Student: The target is an HTH HARE-type domain-containing protein from Actinomycetota.

Target sequence: MSSRVTMTYLEAAVHVLKAAQRPLTTKEITERAIDTGLLTPLGKTPHATMSAALYKAVQREQGIVKLEMPGEIRARRGSVRWALADT

Starting nanobody, numbered sequentially: QVQLQESGGGLVQAGGSLRLSCAASGRTSSLFAMGWFRQAPGKEREFVAAIYQRVTFSNYADSVKGRFTISRDNAKNTVYLQMNSLKPEDTAVYYCAAALSSFTEDGIDYWGQGTQVTVSS

This is the structural model for those sequences.
């Protein structure tokens, strides 16, 4: 039994996105979740873990929307942002 | 299939305003996003603005932020682009676009015919 509350990556992402009130990249979500203490990065790849959680949430329709945003040159790296679905 | 019908283009003096409309018909319930691209003579087509079906965020190209506003009337399946403080560099053919999953130029599933906007100095 855990002696403290630990958020899942998805739960942390939802809190970060609610606070930001705008779409964020995987990097921004991960860094804000760590900086605000929502996640303790015990593993070595928190960005990859967050990415997997976000893609899974879209697949499972868990209130996350993936936005593929255009750059000046078509599909640039870092063009993906995540947002909460409205109700 | 979805059909897009644009209107509202024309000639306007710099500093003026225009409102573009794009009416969508057909199987519109599957659309993820609608919005606008533009192509000036001798340039590649570029993103202008997008509105998304499931979020309250609208996206704009940096060159139009603060001057252009995208909005939607869900009852009419129509998207609008209010263009204020127009500049000669806004002169282009404006294309309505609709996407099922990705609002990027390569991800657009449906294009309108284009409407000419000409901004004279």
């Amino acid at each position: 039994m855990s002696s403290r509350v630990t958020m899942t990556y998805l739960e942390a992402a939802v809190h970060v996105l609610k606070a930001a009130q705008r779409p964020l990249t995987t990097k921004e979500i991960t860094e804000r979740a760590i900086d605000t203490g929502l996640l303790t990065p015990l593993g070595k790849t928190p960005h990859a873990t967050m990415s997997a959680a976000l893609y899974k949430a879209v697949q499972r329709e868990q209130g996350i929307v993936k936005l593929e945003m255009p750059g000046e040159i078509r599909a640039r790296r870092g063009s993906v942002r995540w947002a909460l679905a409205d109700t | 299939q979805v059909q897009l019908q644009e209107s509202g283009g024309g000639l306007v003096q710099a500093g003026g305003s225009l409102r573009l409309s794009c009416a969508a018909s057909g199987r519109t319930s599957s659309l993820f996003a609608m919005g606008w691209f533009r192509q000036a003579p001798g340039k590649e087509r570029e993103f202008v603005a997008a509105i998304y079906q499931r979020v309250t965020f609208s996206n704009y190209a940096d060159s139009v932020k603060g001057r252009f506003t995208i909005s939607r009337d869900n009852a009419k399946n129509t998207v609008y682009l209010q263009m204020n403080s127009l500049k000669p560099e806004d002169t282009a053919v404006y294309y309505c676009a609709a996407a099922l999953s990705s609002f990027t130029e390569d991800g657009i599933d449906y294009w309108g015919q284009g409407t000419q906007v000409t901004v004279s100095s």

All structures and binding effects here are model predictions, not experimental findings.

The first trial makes F32H and R54L in the binder. Phe32 rests against target Leu67, while Arg54 meets target Val65 and shares a backbone hydrogen bond with target Asp86. Does this undermine what the starting design does well?

Tutor: Yes, predicted binding falls, with no reliable pose. Histidine may suit leucine less than phenylalanine does, but either substitution could be responsible.

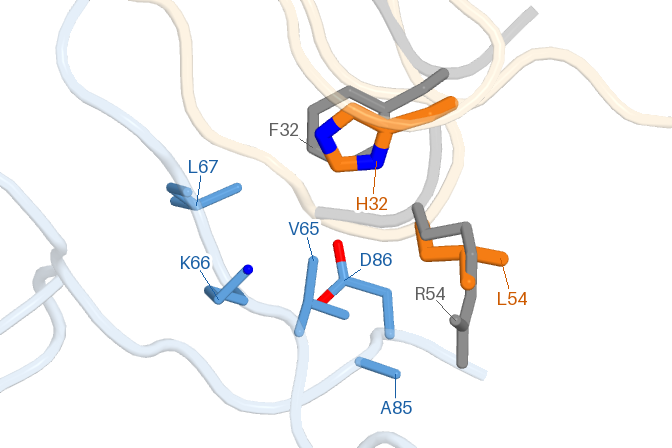
F32H and R54L near target Val65, Leu67 and Asp86, with old side chains gray, new ones orange and target residues blue. These views use one predicted model apiece and draw its polar contacts as dashes; the discussion ignores those that don't recur across predictions.

Student: How does F32P with R54A, at the same positions, fare against the current lead?

Tutor: It fares worse in prediction, and its placement is uncertain. Both side chains shrink, perhaps uncovering target Val65 and Leu67.

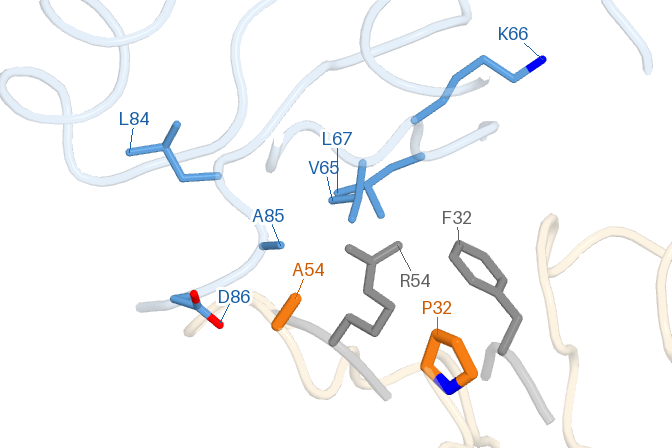
F32P and R54A near target Val65 and Leu67.

Student: Binder Phe57 touches target Pro23 and Met69, and binder Asn59 also touches Met69. Is binding worse or better with F57R and N59F?

Tutor: Worse, the model predicts, with no dependable pose. Arginine may fit those nonpolar partners poorly, though its effect isn't isolated.

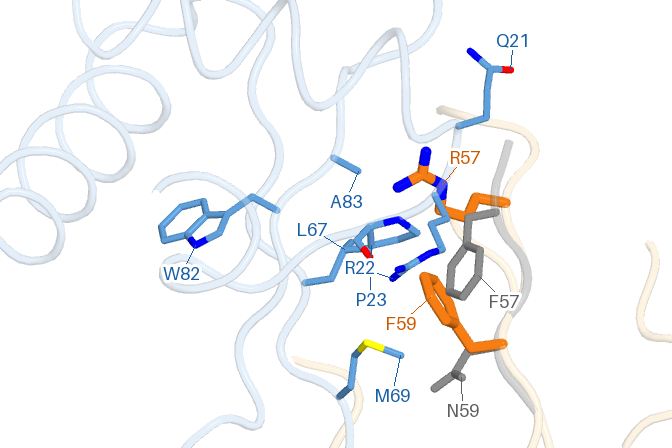
F57R and N59F overlaid on the earlier pose, near target Pro23 and Met69.

Student: F32L and R54H revisit the contacts with target Leu67, Val65 and Asp86. Gain, loss or neutral?

Tutor: A predicted loss, without a settled pose. Leucine keeps position 32 nonpolar, so shape may matter there, or losing Arg54 may be the cost.

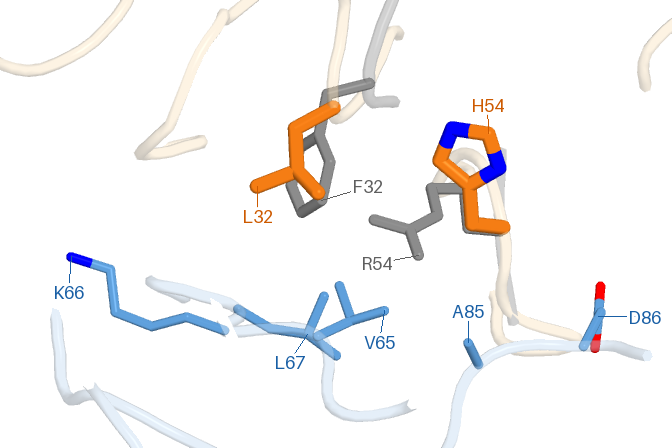
F32L and R54H near target Val65, Leu67 and Asp86.

Student: How would F32Y and V55A change engagement? The original residues touch target Leu67 and Val65, respectively.

Tutor: They weaken predicted engagement and leave the pose unclear. Alanine may be too small to reach Val65, or tyrosine's hydroxyl may interfere.

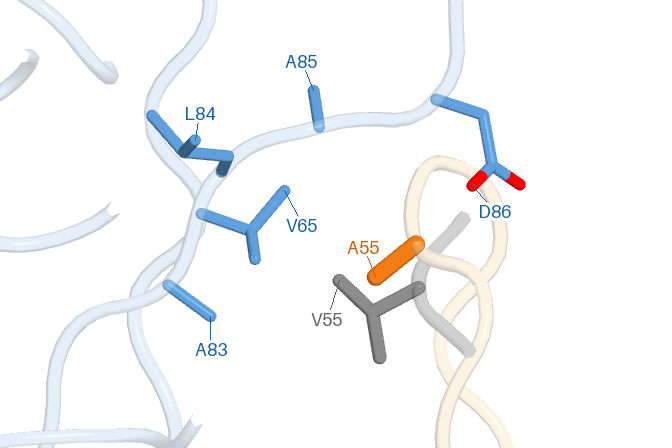
V55A near target Val65 and Ala83.

Student: What's the likely effect of V55F alone, at that contact with target Val65?

Tutor: Likely a large loss in binding, with no trustworthy pose. Phenylalanine is nonpolar too, so its bulk is the probable problem.

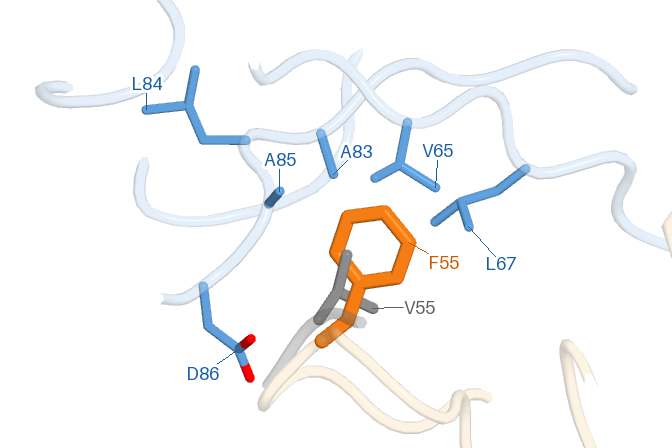
V55F overlaid on the earlier pose, near target Val65 and Ala83.

Student: Binder Ser102 hydrogen-bonds to target Glu68, and binder Phe103 grazes Glu68 and Pro70. Do S102R and F103W undermine the current lead?

Tutor: Yes, predicted binding drops, and no convincing pose emerges. Arginine could in principle pair with glutamate, but these larger side chains may crowd the target's loop.

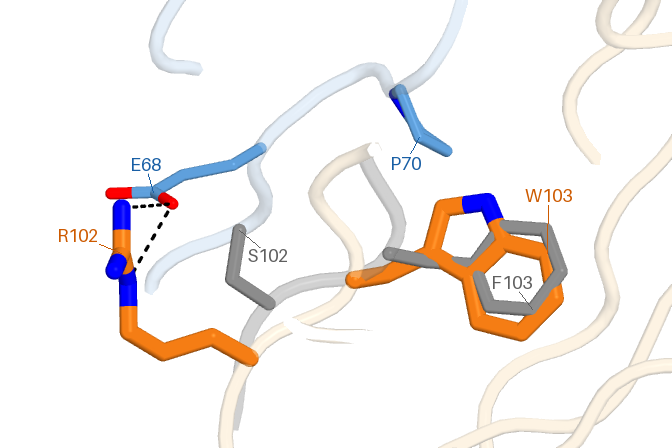
S102R and F103W near target Glu68 and Pro70.

Student: How does F32R with N59W fare, replacing contacts with target Leu67 and Met69?

Tutor: About equally in prediction, so the current lead stays. Arg32 finds no steady partner, while Trp59 spreads across target Pro23, Leu67, Met69 and Arg81. Binder Tyr52 gains a hydrogen bond to the target's Glu68 backbone. Gains and losses may cancel.

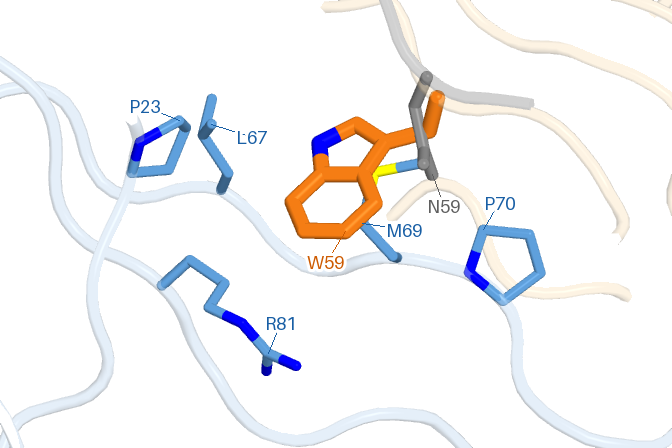
N59W near target Pro23, Leu67, Met69 and Arg81.

Student: Is binding worse or better with N59Y alone, where asparagine touches target Met69?

Tutor: Better, by prediction, and it becomes the current lead. Tyr59 lies against target Met69 and Pro70, plausibly covering more nonpolar surface. The pose shifts: binder Thr104 reaches target Arg74, and binder Phe57 leaves Met69.

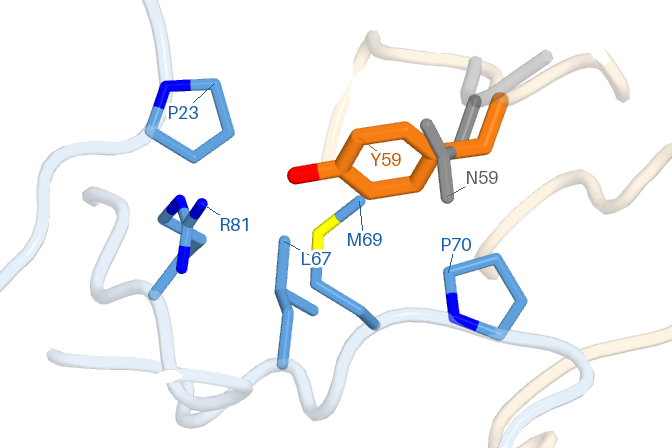
N59Y near target Met69 and Pro70.

Student: Binder Thr56 now hydrogen-bonds to target Asp86, and Tyr59 covers target Met69 and Pro70. Are T56H and Y59D a gain, loss or neutral?

Tutor: A predicted gain, and both carry forward. His56 sits against Asp86. Asp59 gives up Met69, keeps Pro70 and forms a salt bridge with target Arg81. That charge pairing may explain the gain, though histidine could contribute.

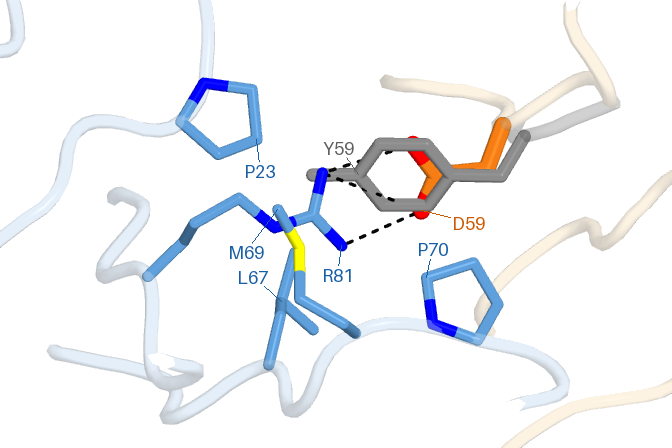
Y59D near target Pro70 and Arg81.

Student: Binder Val55 touches target Val65 and Ala83, while Asp59 pairs with target Arg81. How would V55D and D59T change engagement?

Tutor: They greatly weaken predicted engagement, leaving no credible pose. One puts charge against a nonpolar patch and the other removes the salt bridge's acid; both probably hurt.

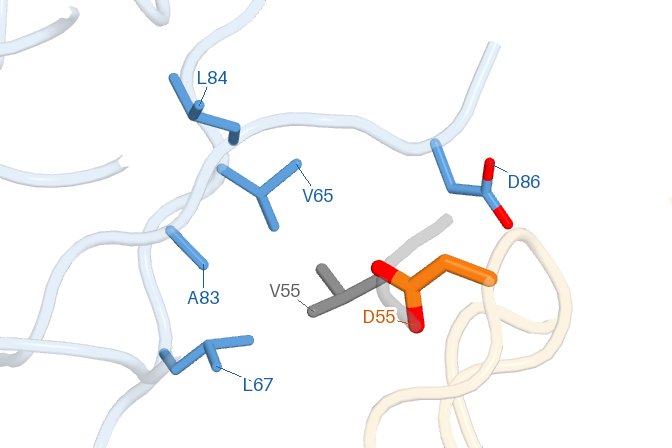
V55D overlaid on the earlier pose, near target Val65 and Ala83.

Student: Binder His56 touches target Asp86. Binder Glu105 touches target Gly71 and bonds backbone to backbone with target Glu72. What's the likely effect of H56S and E105L?

Tutor: Likely no real change, so neither is kept. Ser56 hydrogen-bonds to Asp86, while Leu105 bonds to Gly71's backbone and touches Glu72. Backbone bonding may make these positions tolerant of different side chains.

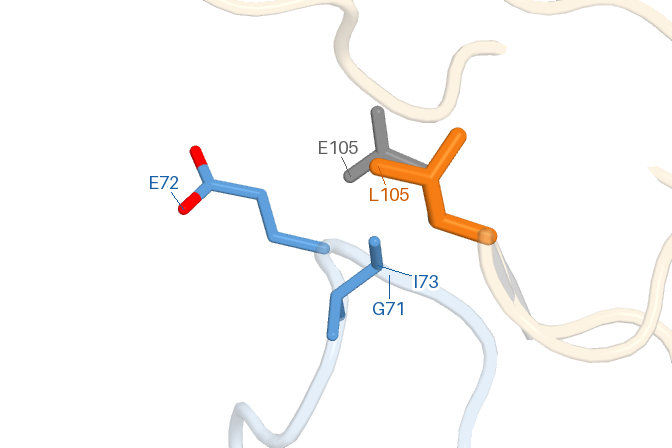
E105L near target Gly71 and Glu72.

Student: Binder Thr104 contacts target Glu68, Glu72 and Arg74, and binder Gly107 just brushes Arg74. Do T104K and G107E undermine the current lead?

Tutor: No, the variant keeps pace in prediction, but isn't adopted. Lys104 forms a salt bridge with Glu68 and loses Arg74, while Glu107 brings negative charge near Glu68. Attraction and repulsion may offset each other.

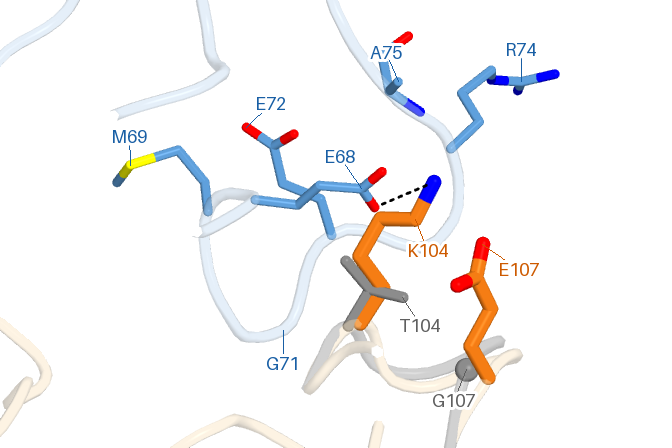
T104K and G107E near target Glu68, Glu72 and Arg74.

Student: How does G107N alone fare, at that faint contact with target Arg74?

Tutor: About equally, the model says, so glycine stays. Asn107 only skims target Glu68, suggesting a peripheral position. Binder Phe37 and Phe103 lose contacts with target Gly71, and the contacts don't explain why that costs so little.

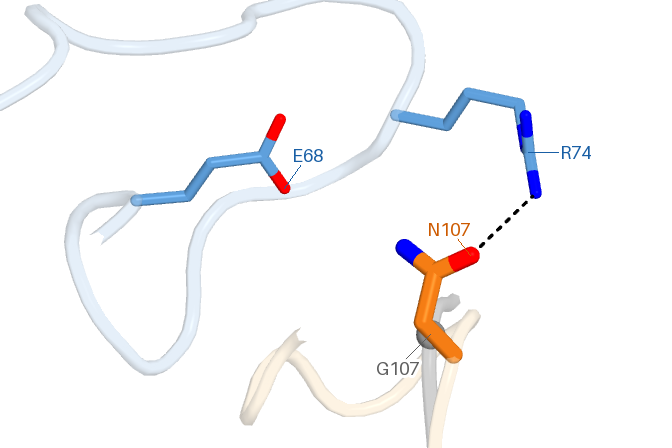
G107N near target Glu68 and Arg74.

Student: Binder Tyr52 rests on target Leu67, and Asp59 meets target Pro70 and Arg81. Is binding worse or better with Y52D and D59E?

Tutor: Far worse in prediction, and the pose changes. Asp52 takes over the bridge to Arg81, while Glu59 touches target Met69 and Gly71. A salt bridge apparently cannot make up for the lost aromatic contact and the rearrangement, though neither substitution is isolated.

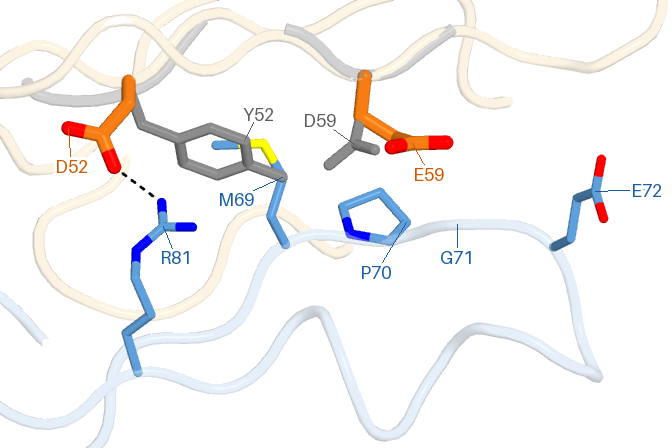
Y52D and D59E near target Met69, Gly71 and Arg81, with the old binder overlaid on the new pose.

Student: Binder Phe103 bonds backbone to backbone with target Gly71. Glu105 does so with target Glu72 and also touches Gly71. Are F103L and E105Q a gain, loss or neutral?

Tutor: A predicted gain, and both are kept. Those bonds persist, and Leu103 adds contact with target Pro70. Gln105 hydrogen-bonds to Gly71's backbone and touches Glu72 and Ile73. Binder Asp106 trades a hydrogen bond to target Arg74's backbone for one to Ile73's. Glutamine's amide can donate hydrogen bonds and removes a negative charge near Glu72, which may help, but the credit can't be divided.

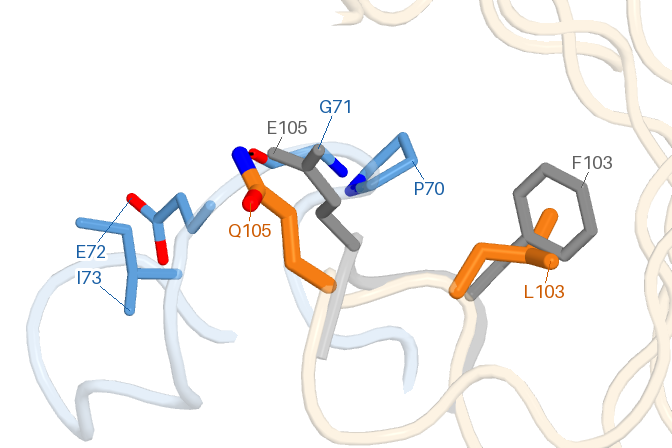
F103L and E105Q near target Pro70, Gly71, Glu72 and Ile73.

Student: Which design is best overall?

Tutor: That last one, carrying T56H, N59D, F103L and E105Q. Its predicted binding is far better than the starting design's, and its modelled interface is confident.

Final sequence: QVQLQESGGGLVQAGGSLRLSCAASGRTSSLFAMGWFRQAPGKEREFVAAIYQRVHFSDYADSVKGRFTISRDNAKNTVYLQMNSLKPEDTAVYYCAAALSSLTQDGIDYWGQGTQVTVSS

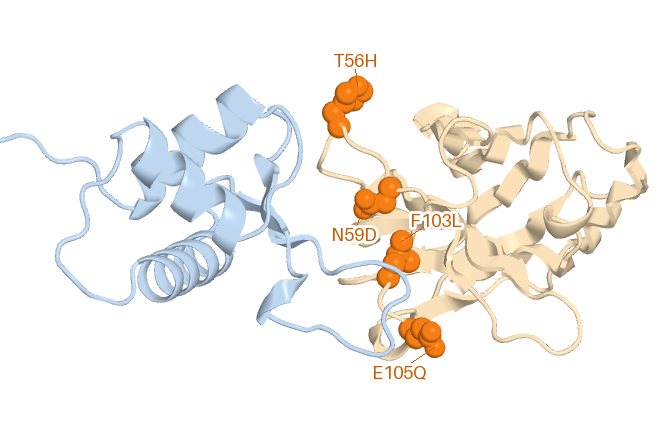
The final complex, target pale blue and binder pale orange, with changed side chains as orange spheres.

Student: What does this target want from a binder?

Tutor: The predictions favor nonpolar cover for the target's strand residues Val65, Leu67 and Ala83, supplied by binder Phe32, Tyr52 and a compact Val55. Binder Arg54 and His56 hold target Asp86 through backbone hydrogen bonds, and Phe57 covers target Arg22 and Pro23. At binder position 59, tyrosine improves on asparagine, but the best design uses aspartate facing target Arg81.

Along the target's loop from Glu68 to Ala75, they favor a small hydrogen-bonding Ser102, a nonpolar Leu103 and a neutral, polar Gln105, with CDR3 bonding backbone to backbone and framework Phe37 and Phe47 lying alongside.

They clearly disfavor phenylalanine at binder position 55. With less certainty, since these substitutions come in pairs, they argue against acids at 52 or 55, replacing Arg54 or Phe57, and enlarging 102 and 103 together.